Comparing substitutions in a minibinder against an archaeal dehydratase

The target was 4a-hydroxytetrahydrobiopterin dehydratase from Archaea.

Target sequence: MMILTFGADFLSWKVIDEHHLEKNFSFEDFITALDFVNKAGQVCEEQDHHAEFILSWGSVIVKTWSHDVNSITERDYRLAEGIDGVYSNGPQR

Starting minibinder sequence: MSPEEQYELAVELASNNGFYEPAPRPKSLEGLWLIIRVDPKVKGPAEIEVEDPNGERYRFRRKQ

Folding the sequences together gives this model.
Amino acid sequence: MMILTFGADFLSWKVIDEHHLEKNFSFEDFITALDFVNKAGQVCEEQDHHAEFILSWGSVIVKTWSHDVNSITERDYRLAEGIDGVYSNGPQR
Amino acid sequence: MSPEEQYELAVELASNNGFYEPAPRPKSLEGLWLIIRVDPKVKGPAEIEVEDPNGERYRFRRKQ
């Protein structure tokens, strides 16, 4: 069983069940979270790779895995890096 | 922004991308999470759902 590496470090991508990378991103409001998802979705298109975005008020959880092998590959780590870049370059909380 | 306004924004986003809101809509609009899946082979969202605090999911329906 994959050990979930969770702690107080919400700035790191976590490996969940050897299946997907997951990270929680924080925002001031829902509209700012939506803007992030739109920009992160563009990164997904640029890298030709999948993601799932879970939005609530001020929060987006991003999950990524490679659907062809139903697990994590280098493509998922590359996408995670690109999405981190969107967050770093945009307005946050 | 109220839970109702957040839900209506989600409905509007979904409609602009070819999705109808769930039928029936969630009984309560508080605490909903909007789930958007992106597939690079599909332009725009591939799937849209909302999940309530009880873990129940309501799938938006593609207009085709």
């Amino acid at each position: 069983m994959m050990i979930l590496t969770f702690g107080a470090d919400f700035l790191s991508w976590k490996v969940i069940d050897e299946h997907h990378l997951e990270k929680n991103f924080s925002f001031e409001d829902f509209i700012t979270a939506l803007d992030f998802v739109n920009k992160a979705g563009q990164v997904c298109e640029e890298q030709d790779h999948h993601a799932e975005f879970i939005l609530s008020w001020g929060s987006v959880i991003v999950k990524t895995w490679s659907h062809d092998v139903n697990s994590i590959t280098e493509r998922d780590y590359r996408l995670a890096e690109g999405i981190d870049g969107v967050y770093s370059n945009g307005p946050q909380r | 922004m109220s839970p109702e306004e957040q839900y209506e924004l989600a409905v509007e986003l979904a409609s602009n991308n070819g999705f109808y809101e769930p039928a029936p809509r969630p009984k309560s609009l508080e605490g909903l999470w909007l789930i958007i899946r992106v597939d690079p082979k599909v332009k725009g969202p591939a799937e849209i759902e909302v999940e309530d605090p009880n873990g129940e999911r309501y799938r938006f329906r593609r207009k085709q």

All structures and binding outcomes described here were computed, and none was measured in an experiment.

The first variant made the substitution G44Q in a binder loop, where Gly44 only grazed the target's Glu45. With G44Q, the binder ended up with worse predicted binding, and the starting sequence remained the working design. The variant could not be placed reliably on the target, so it offered no contacts to interpret. The loop may need a backbone shape that glycine adopts more easily than glutamine.

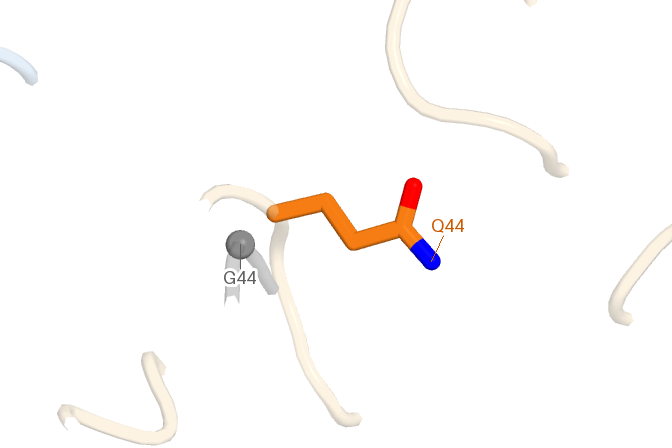
The G44Q site, with no target residue near enough to draw; close-ups show the old side chain in gray, the new one in orange and any target residues in blue. These views use one predicted model apiece and draw its polar contacts as dashes; some don't hold up in repeat predictions, and the text doesn't count them.

W33K changed the binder's first strand, where Trp33 rested against the target's Ile54. The substitution was predicted to be highly favorable for binding, and it entered the working design. Lys33 lay against the same isoleucine, so the contacts did not explain the gain. Possibly this position is partly exposed and suits a flexible side chain whose carbon stem covers the isoleucine while its charged tip stays in water.

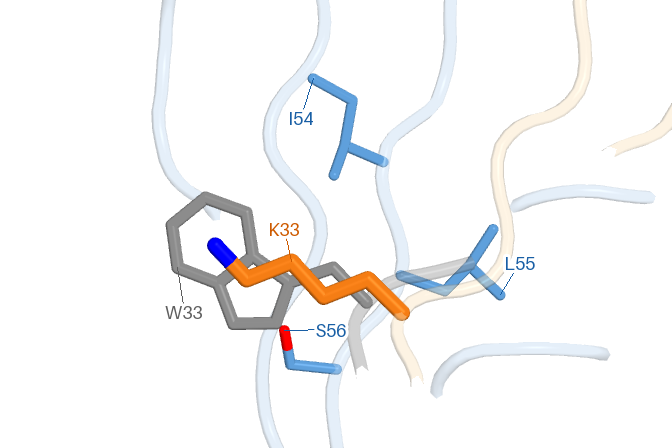
W33K beside the target's Ile54, Leu55 and Ser56.

P40S replaced the binder's Pro40, which sat in the loop after that strand and nestled against the target's loop residues Asp48, His49 and His50. Swapping in serine left a far weaker predicted binder, so proline stayed. Ser40 hydrogen-bonded to Asp48 and still touched His49 but lost His50, while the binder's Leu34 picked up the target's Phe30. The new hydrogen bond probably could not make up for the proline ring, which both restrains the backbone and supplies a compact packing surface.

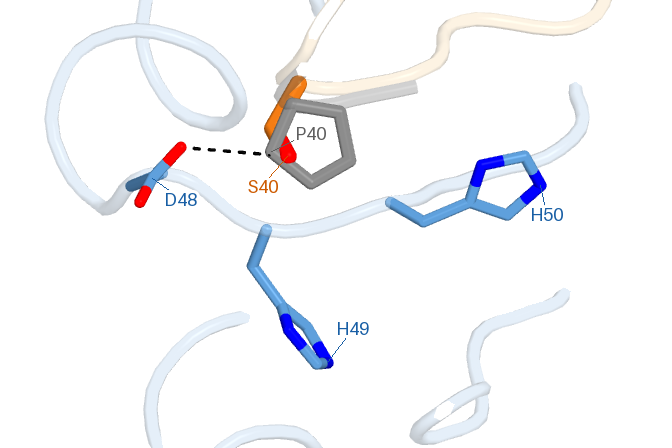
P40S with the target's Asp48, His49 and His50.

P40V put a branched, nonpolar side chain in place of the same proline, opposite the target's Asp48 to His50. Computed binding deteriorated sharply relative to the working design, and the variant was set aside. Val40 touched all three loop residues, and the binder's Leu34 gained the target's Phe30. However, the binder's Met1, Gln6 and Arg37 lost their packing against the target's Ile31, Phe30 and Glu52, respectively. Reaching the same local partners was apparently insufficient, which suggested that proline's geometry mattered.

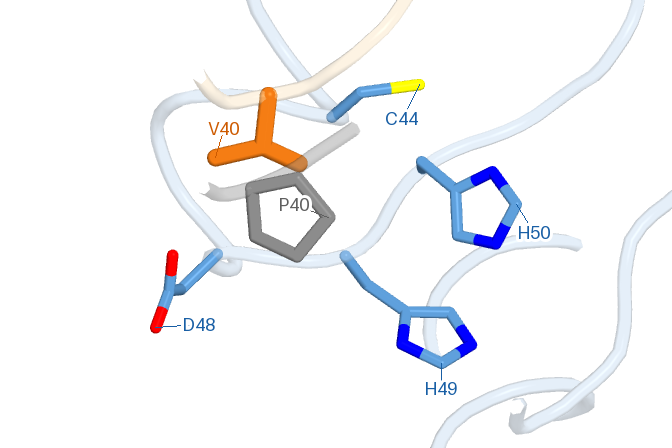
P40V among the target's Cys44, Asp48, His49 and His50.

D39Q altered the neighboring binder residue, Asp39, which lay against the target's His50 and hydrogen-bonded to it. As for this variant, it was predicted to bind about as well as before, and it was not carried forward. Gln39 only brushed His50, but the binder's Lys41 now met the target's Asp48, forming a salt bridge and a hydrogen bond involving the backbone. One set of polar interactions may have offset the loss of another.

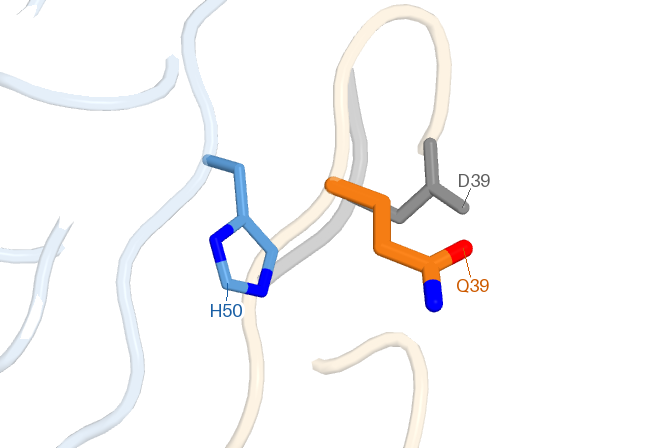
D39Q next to the target's His50.

R37K exchanged one positive residue for another on the binder's strand, where Arg37 packed against the target's Glu52 and formed a salt bridge with it. The exchange had essentially no effect on modelled binding, and arginine was retained. Lys37 kept the packing without the salt bridge, suggesting that the bridge contributed little. Surface ion pairs often add little because water solvates the separated charges well.

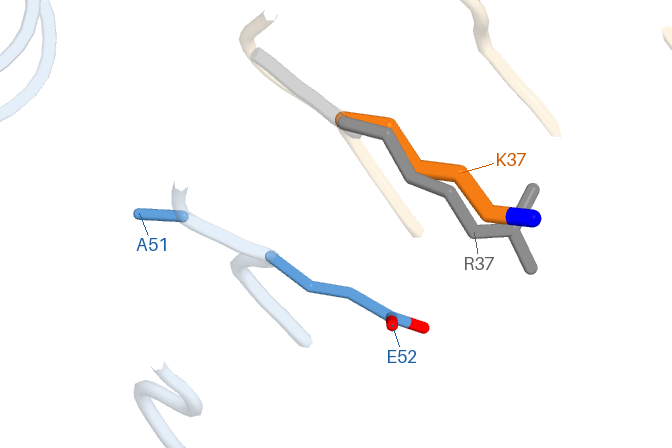
R37K with the target's Ala51 and Glu52.

L13F enlarged a residue in the binder's first helix, where Leu13 of the working design made only marginal contact with the target's helical Leu34. Swapping in phenylalanine gave a stronger predicted binder, and the working design now carried W33K and L13F. Phe13 settled against that target leucine. Elsewhere, the binder's own Leu34 gained the target's Phe30, and the binder's Asp39 lost its hydrogen bond to the target's His50. The larger ring likely filled a nonpolar gap that leucine had scarcely spanned.

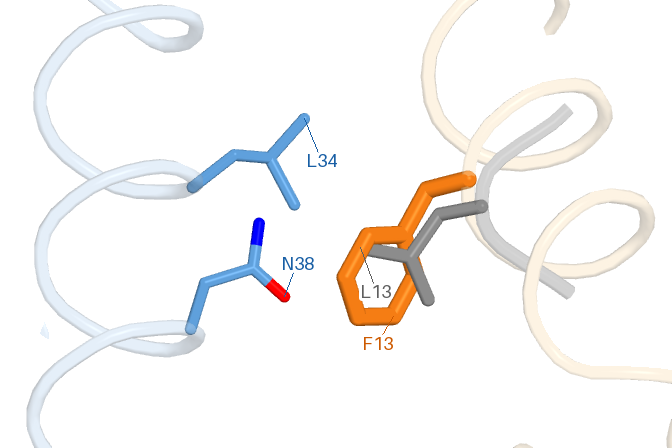
L13F facing the target's Leu34 and Asn38.

P40S was then made in this updated design, in which the binder's Pro40 still lay against the target's Asp48, His49 and His50. Predicted binding fell far below that of the working design, which was left unchanged. Ser40 again gained a hydrogen bond to Asp48 and gave up His50. Better packing at the helix did not seem to relieve the loop's dependence on proline.

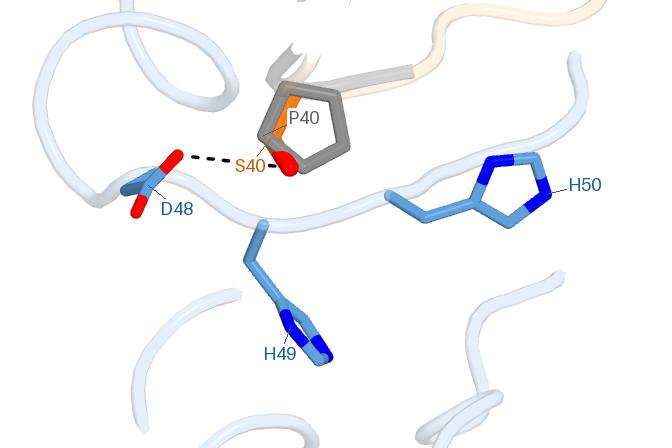
P40S in the Phe13 design, with the target's Asp48, His49 and His50.

L34R changed the binder's Leu34, a strand residue that touched the target's Phe30 and Leu55 and shared a backbone hydrogen bond with Leu55. The binder ended up binding far worse in the prediction, and leucine was kept. No dependable bound arrangement emerged for this variant. A plausible cause was the cost of pushing a long, charged side chain between nonpolar residues, which could also have disturbed the pairing of the binder and target strands.

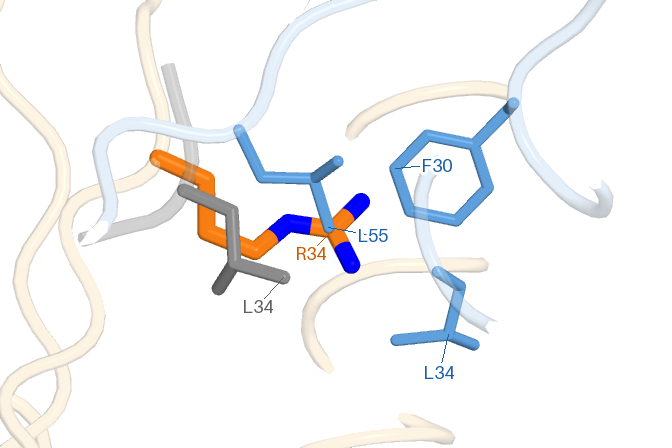
The binder's L34R with the target's Phe30, Leu34 and Leu55.

K33R returned to the binder position where Lys33 leaned on the target's Ile54. The substitution was computed to be roughly neutral for binding, so lysine remained. Arg33 made the same contact. This fitted the idea that a long, flexible, positively charged side chain suits the site better than tryptophan, with the exact end group mattering little.

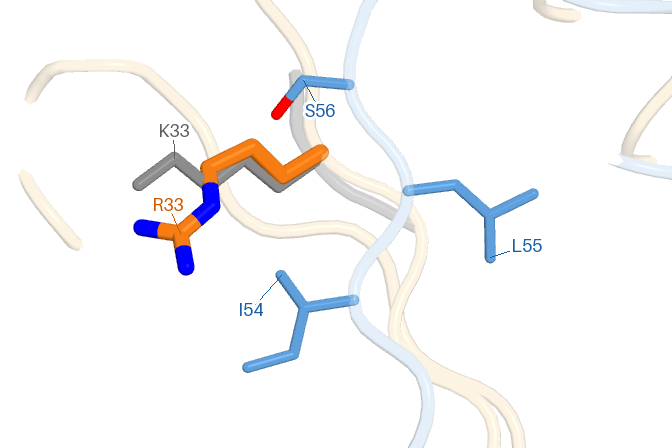
K33R beside the target's Ile54, Leu55 and Ser56.

I36L moved a side-chain branch in the binder's strand, where Ile36 touched the target's Leu55 and made a backbone hydrogen bond with the target's Phe53. Swapping in leucine produced a weaker predicted binder, and the substitution was dropped. Leu36 preserved both interactions and even added packing against Phe53, so the contacts did not account for the decline. Isoleucine branches next to the backbone and generally favors strands more than leucine does, which may have helped it hold this segment in shape.

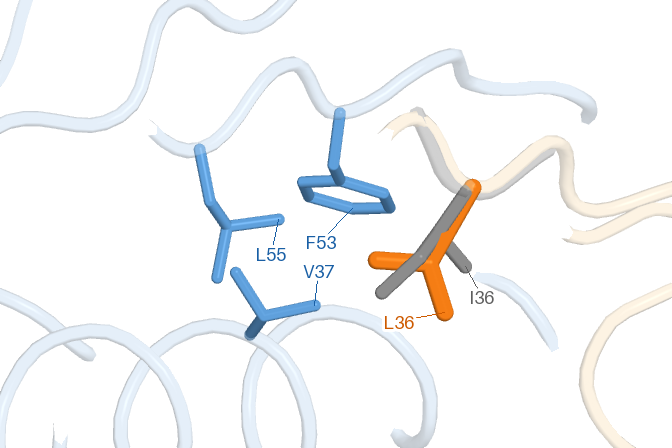
I36L among the target's Val37, Phe53 and Leu55.

P40H introduced a polar aromatic ring where the binder's Pro40 met the target's Asp48, His49 and His50. Modelled binding deteriorated greatly, and the working design stood. His40 touched all three residues and hydrogen-bonded to His50. Farther away, the target's Trp57 gained a hydrogen bond from the binder's Gln6 but lost the binder's Met1, and the binder's Val38 came away from the target's Cys44. As with serine, added hydrogen bonding appeared to be a poor trade for a restrained loop.

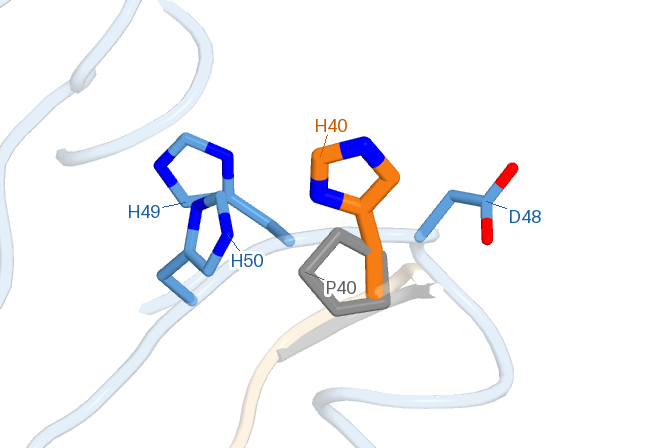
P40H against the target's Asp48, His49 and His50.

P40A left only a methyl side chain where the binder's proline had spanned the target's Asp48 to His50. With P40A, the binder was expected to bind far worse, and the variant was discarded. Ala40 reached only Asp48, and the binder's Met1 lost the target's Trp57. Alanine probably sacrificed both the ring's contact surface and its rigidity.

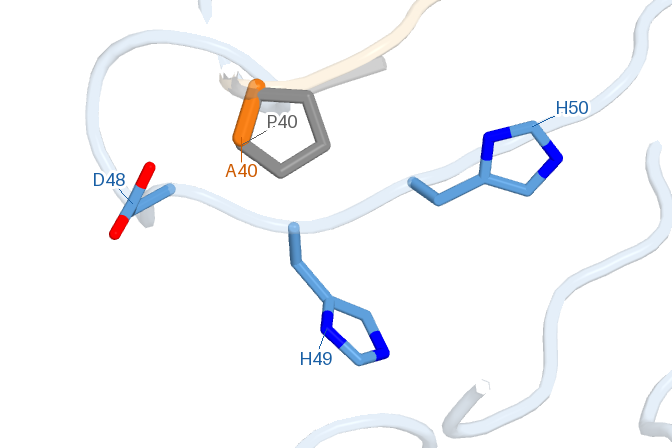
P40A with the target's Asp48, His49 and His50.

Q6L made a site in the binder's first helix nonpolar, replacing Gln6 where it rested on the target's Phe30. It had no appreciable effect on predicted binding, and glutamine stayed. Leu6 also lay against Phe30, while the binder's Val38 lost contact with the target's Cys44. Glutamine's carbon stem may already have provided most of the useful packing here.

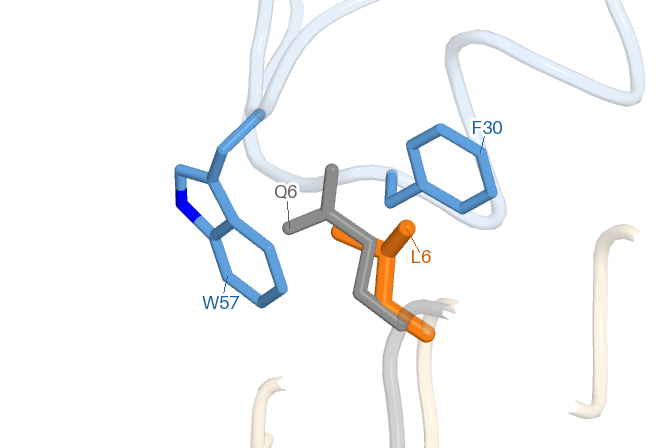
Q6L near the target's Phe30 and Trp57.

L32F changed the loop just before the binder's strand, where Leu32 only skimmed the target's Leu55. Swapping in phenylalanine made the design a stronger predicted binder, and L32F joined W33K and L13F in the working design. Phe32 packed against the target's Phe30, and the binder's Phe13 additionally reached the target's Asn38. The new ring likely helped by turning a peripheral residue into an aromatic partner for the target's nonpolar helical surface.

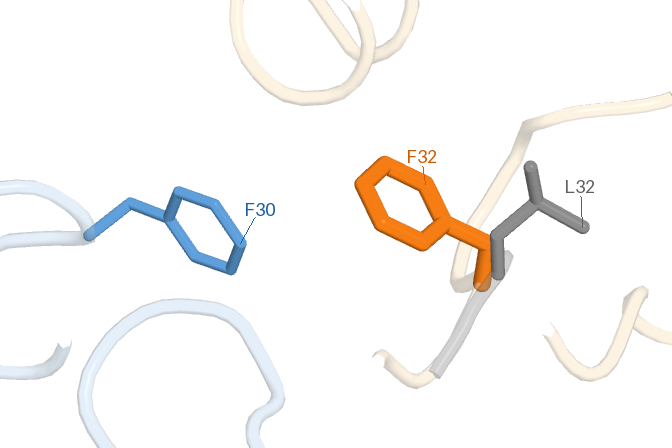
L32F beside the target's Phe30.

P40Q placed a long, polar side chain at the binder's Pro40, which still contacted the target's Asp48, His49 and His50. Computed binding deteriorated compared with the working design, so proline was retained. Gln40 was modelled with different partners, hydrogen-bonding to the backbone of the target's Trp65 and touching the target's His67. The binder's Leu34, Ile36 and Asp39 lost their packing against the target's Phe30, Leu55 and His50, respectively. This pointed to a shifted binder, consistent with proline helping to seat the loop.

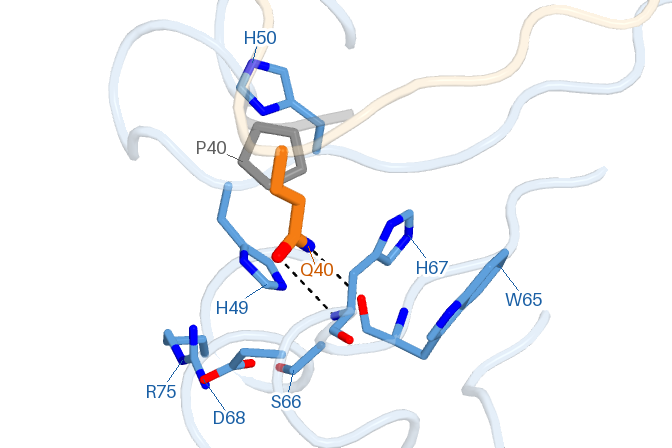
P40Q with the old binder laid onto the new pose, showing target residues including His49, His50, Trp65 and His67.

V38I added a carbon to the binder's Val38, a strand residue that touched the target's Cys44 and Phe53 and shared a backbone hydrogen bond with the target's Ala51. The binder ended up with about the same predicted binding, and valine was kept. Ile38 maintained those interactions and also reached the target's Gly41. The site seemed to have room for either strand-favoring side chain, with little reward for the extra bulk.

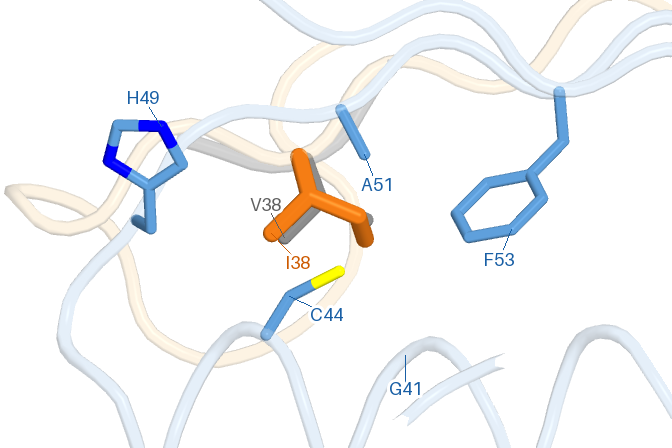
V38I among the target's Gly41, Cys44, His49, Ala51 and Phe53.

The best design overall combined W33K, L13F and L32F. It was predicted to bind far better than the starting sequence, and its interface was modelled with confidence.

Final sequence: MSPEEQYELAVEFASNNGFYEPAPRPKSLEGFKLIIRVDPKVKGPAEIEVEDPNGERYRFRRKQ

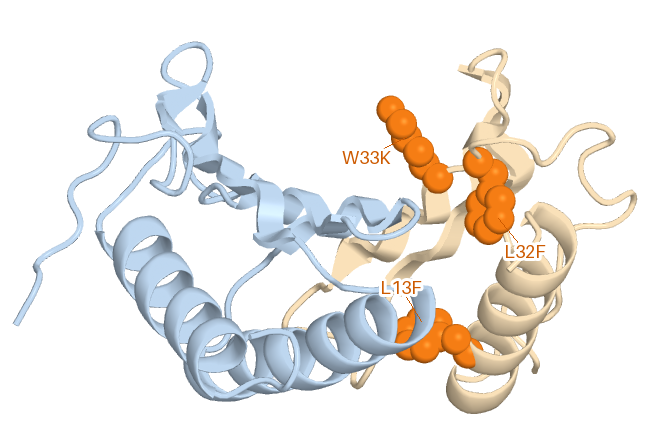
The whole final complex, with the target in pale blue, the binder in pale orange and the side chains that differ from the start as orange spheres.

Taken together, the predictions favored a binder that paired a strand with the target's strand, through backbone hydrogen bonds from the binder's Leu34, Ile36 and Val38 to the target's Leu55, Phe53 and Ala51, respectively. Nonpolar side chains suited these binder positions: leucine at 34, isoleucine in preference to leucine at 36, and either valine or isoleucine at 38. On the strand's other face, position 33 did best with lysine or arginine over the target's Ile54. Phenylalanines at binder positions 13 and 32 were favored for covering the target's helical surface at Phe30, Leu34 and Asn38, and proline at binder position 40 outranked every alternative tried against the target's Asp48 to His50 loop.

The predictions tolerated leucine at binder position 6, lysine at 37 and glutamine at 39. They argued against tryptophan at 33, arginine at 34, glutamine in place of Gly44 and giving up Pro40, even for a side chain that offered a new hydrogen bond.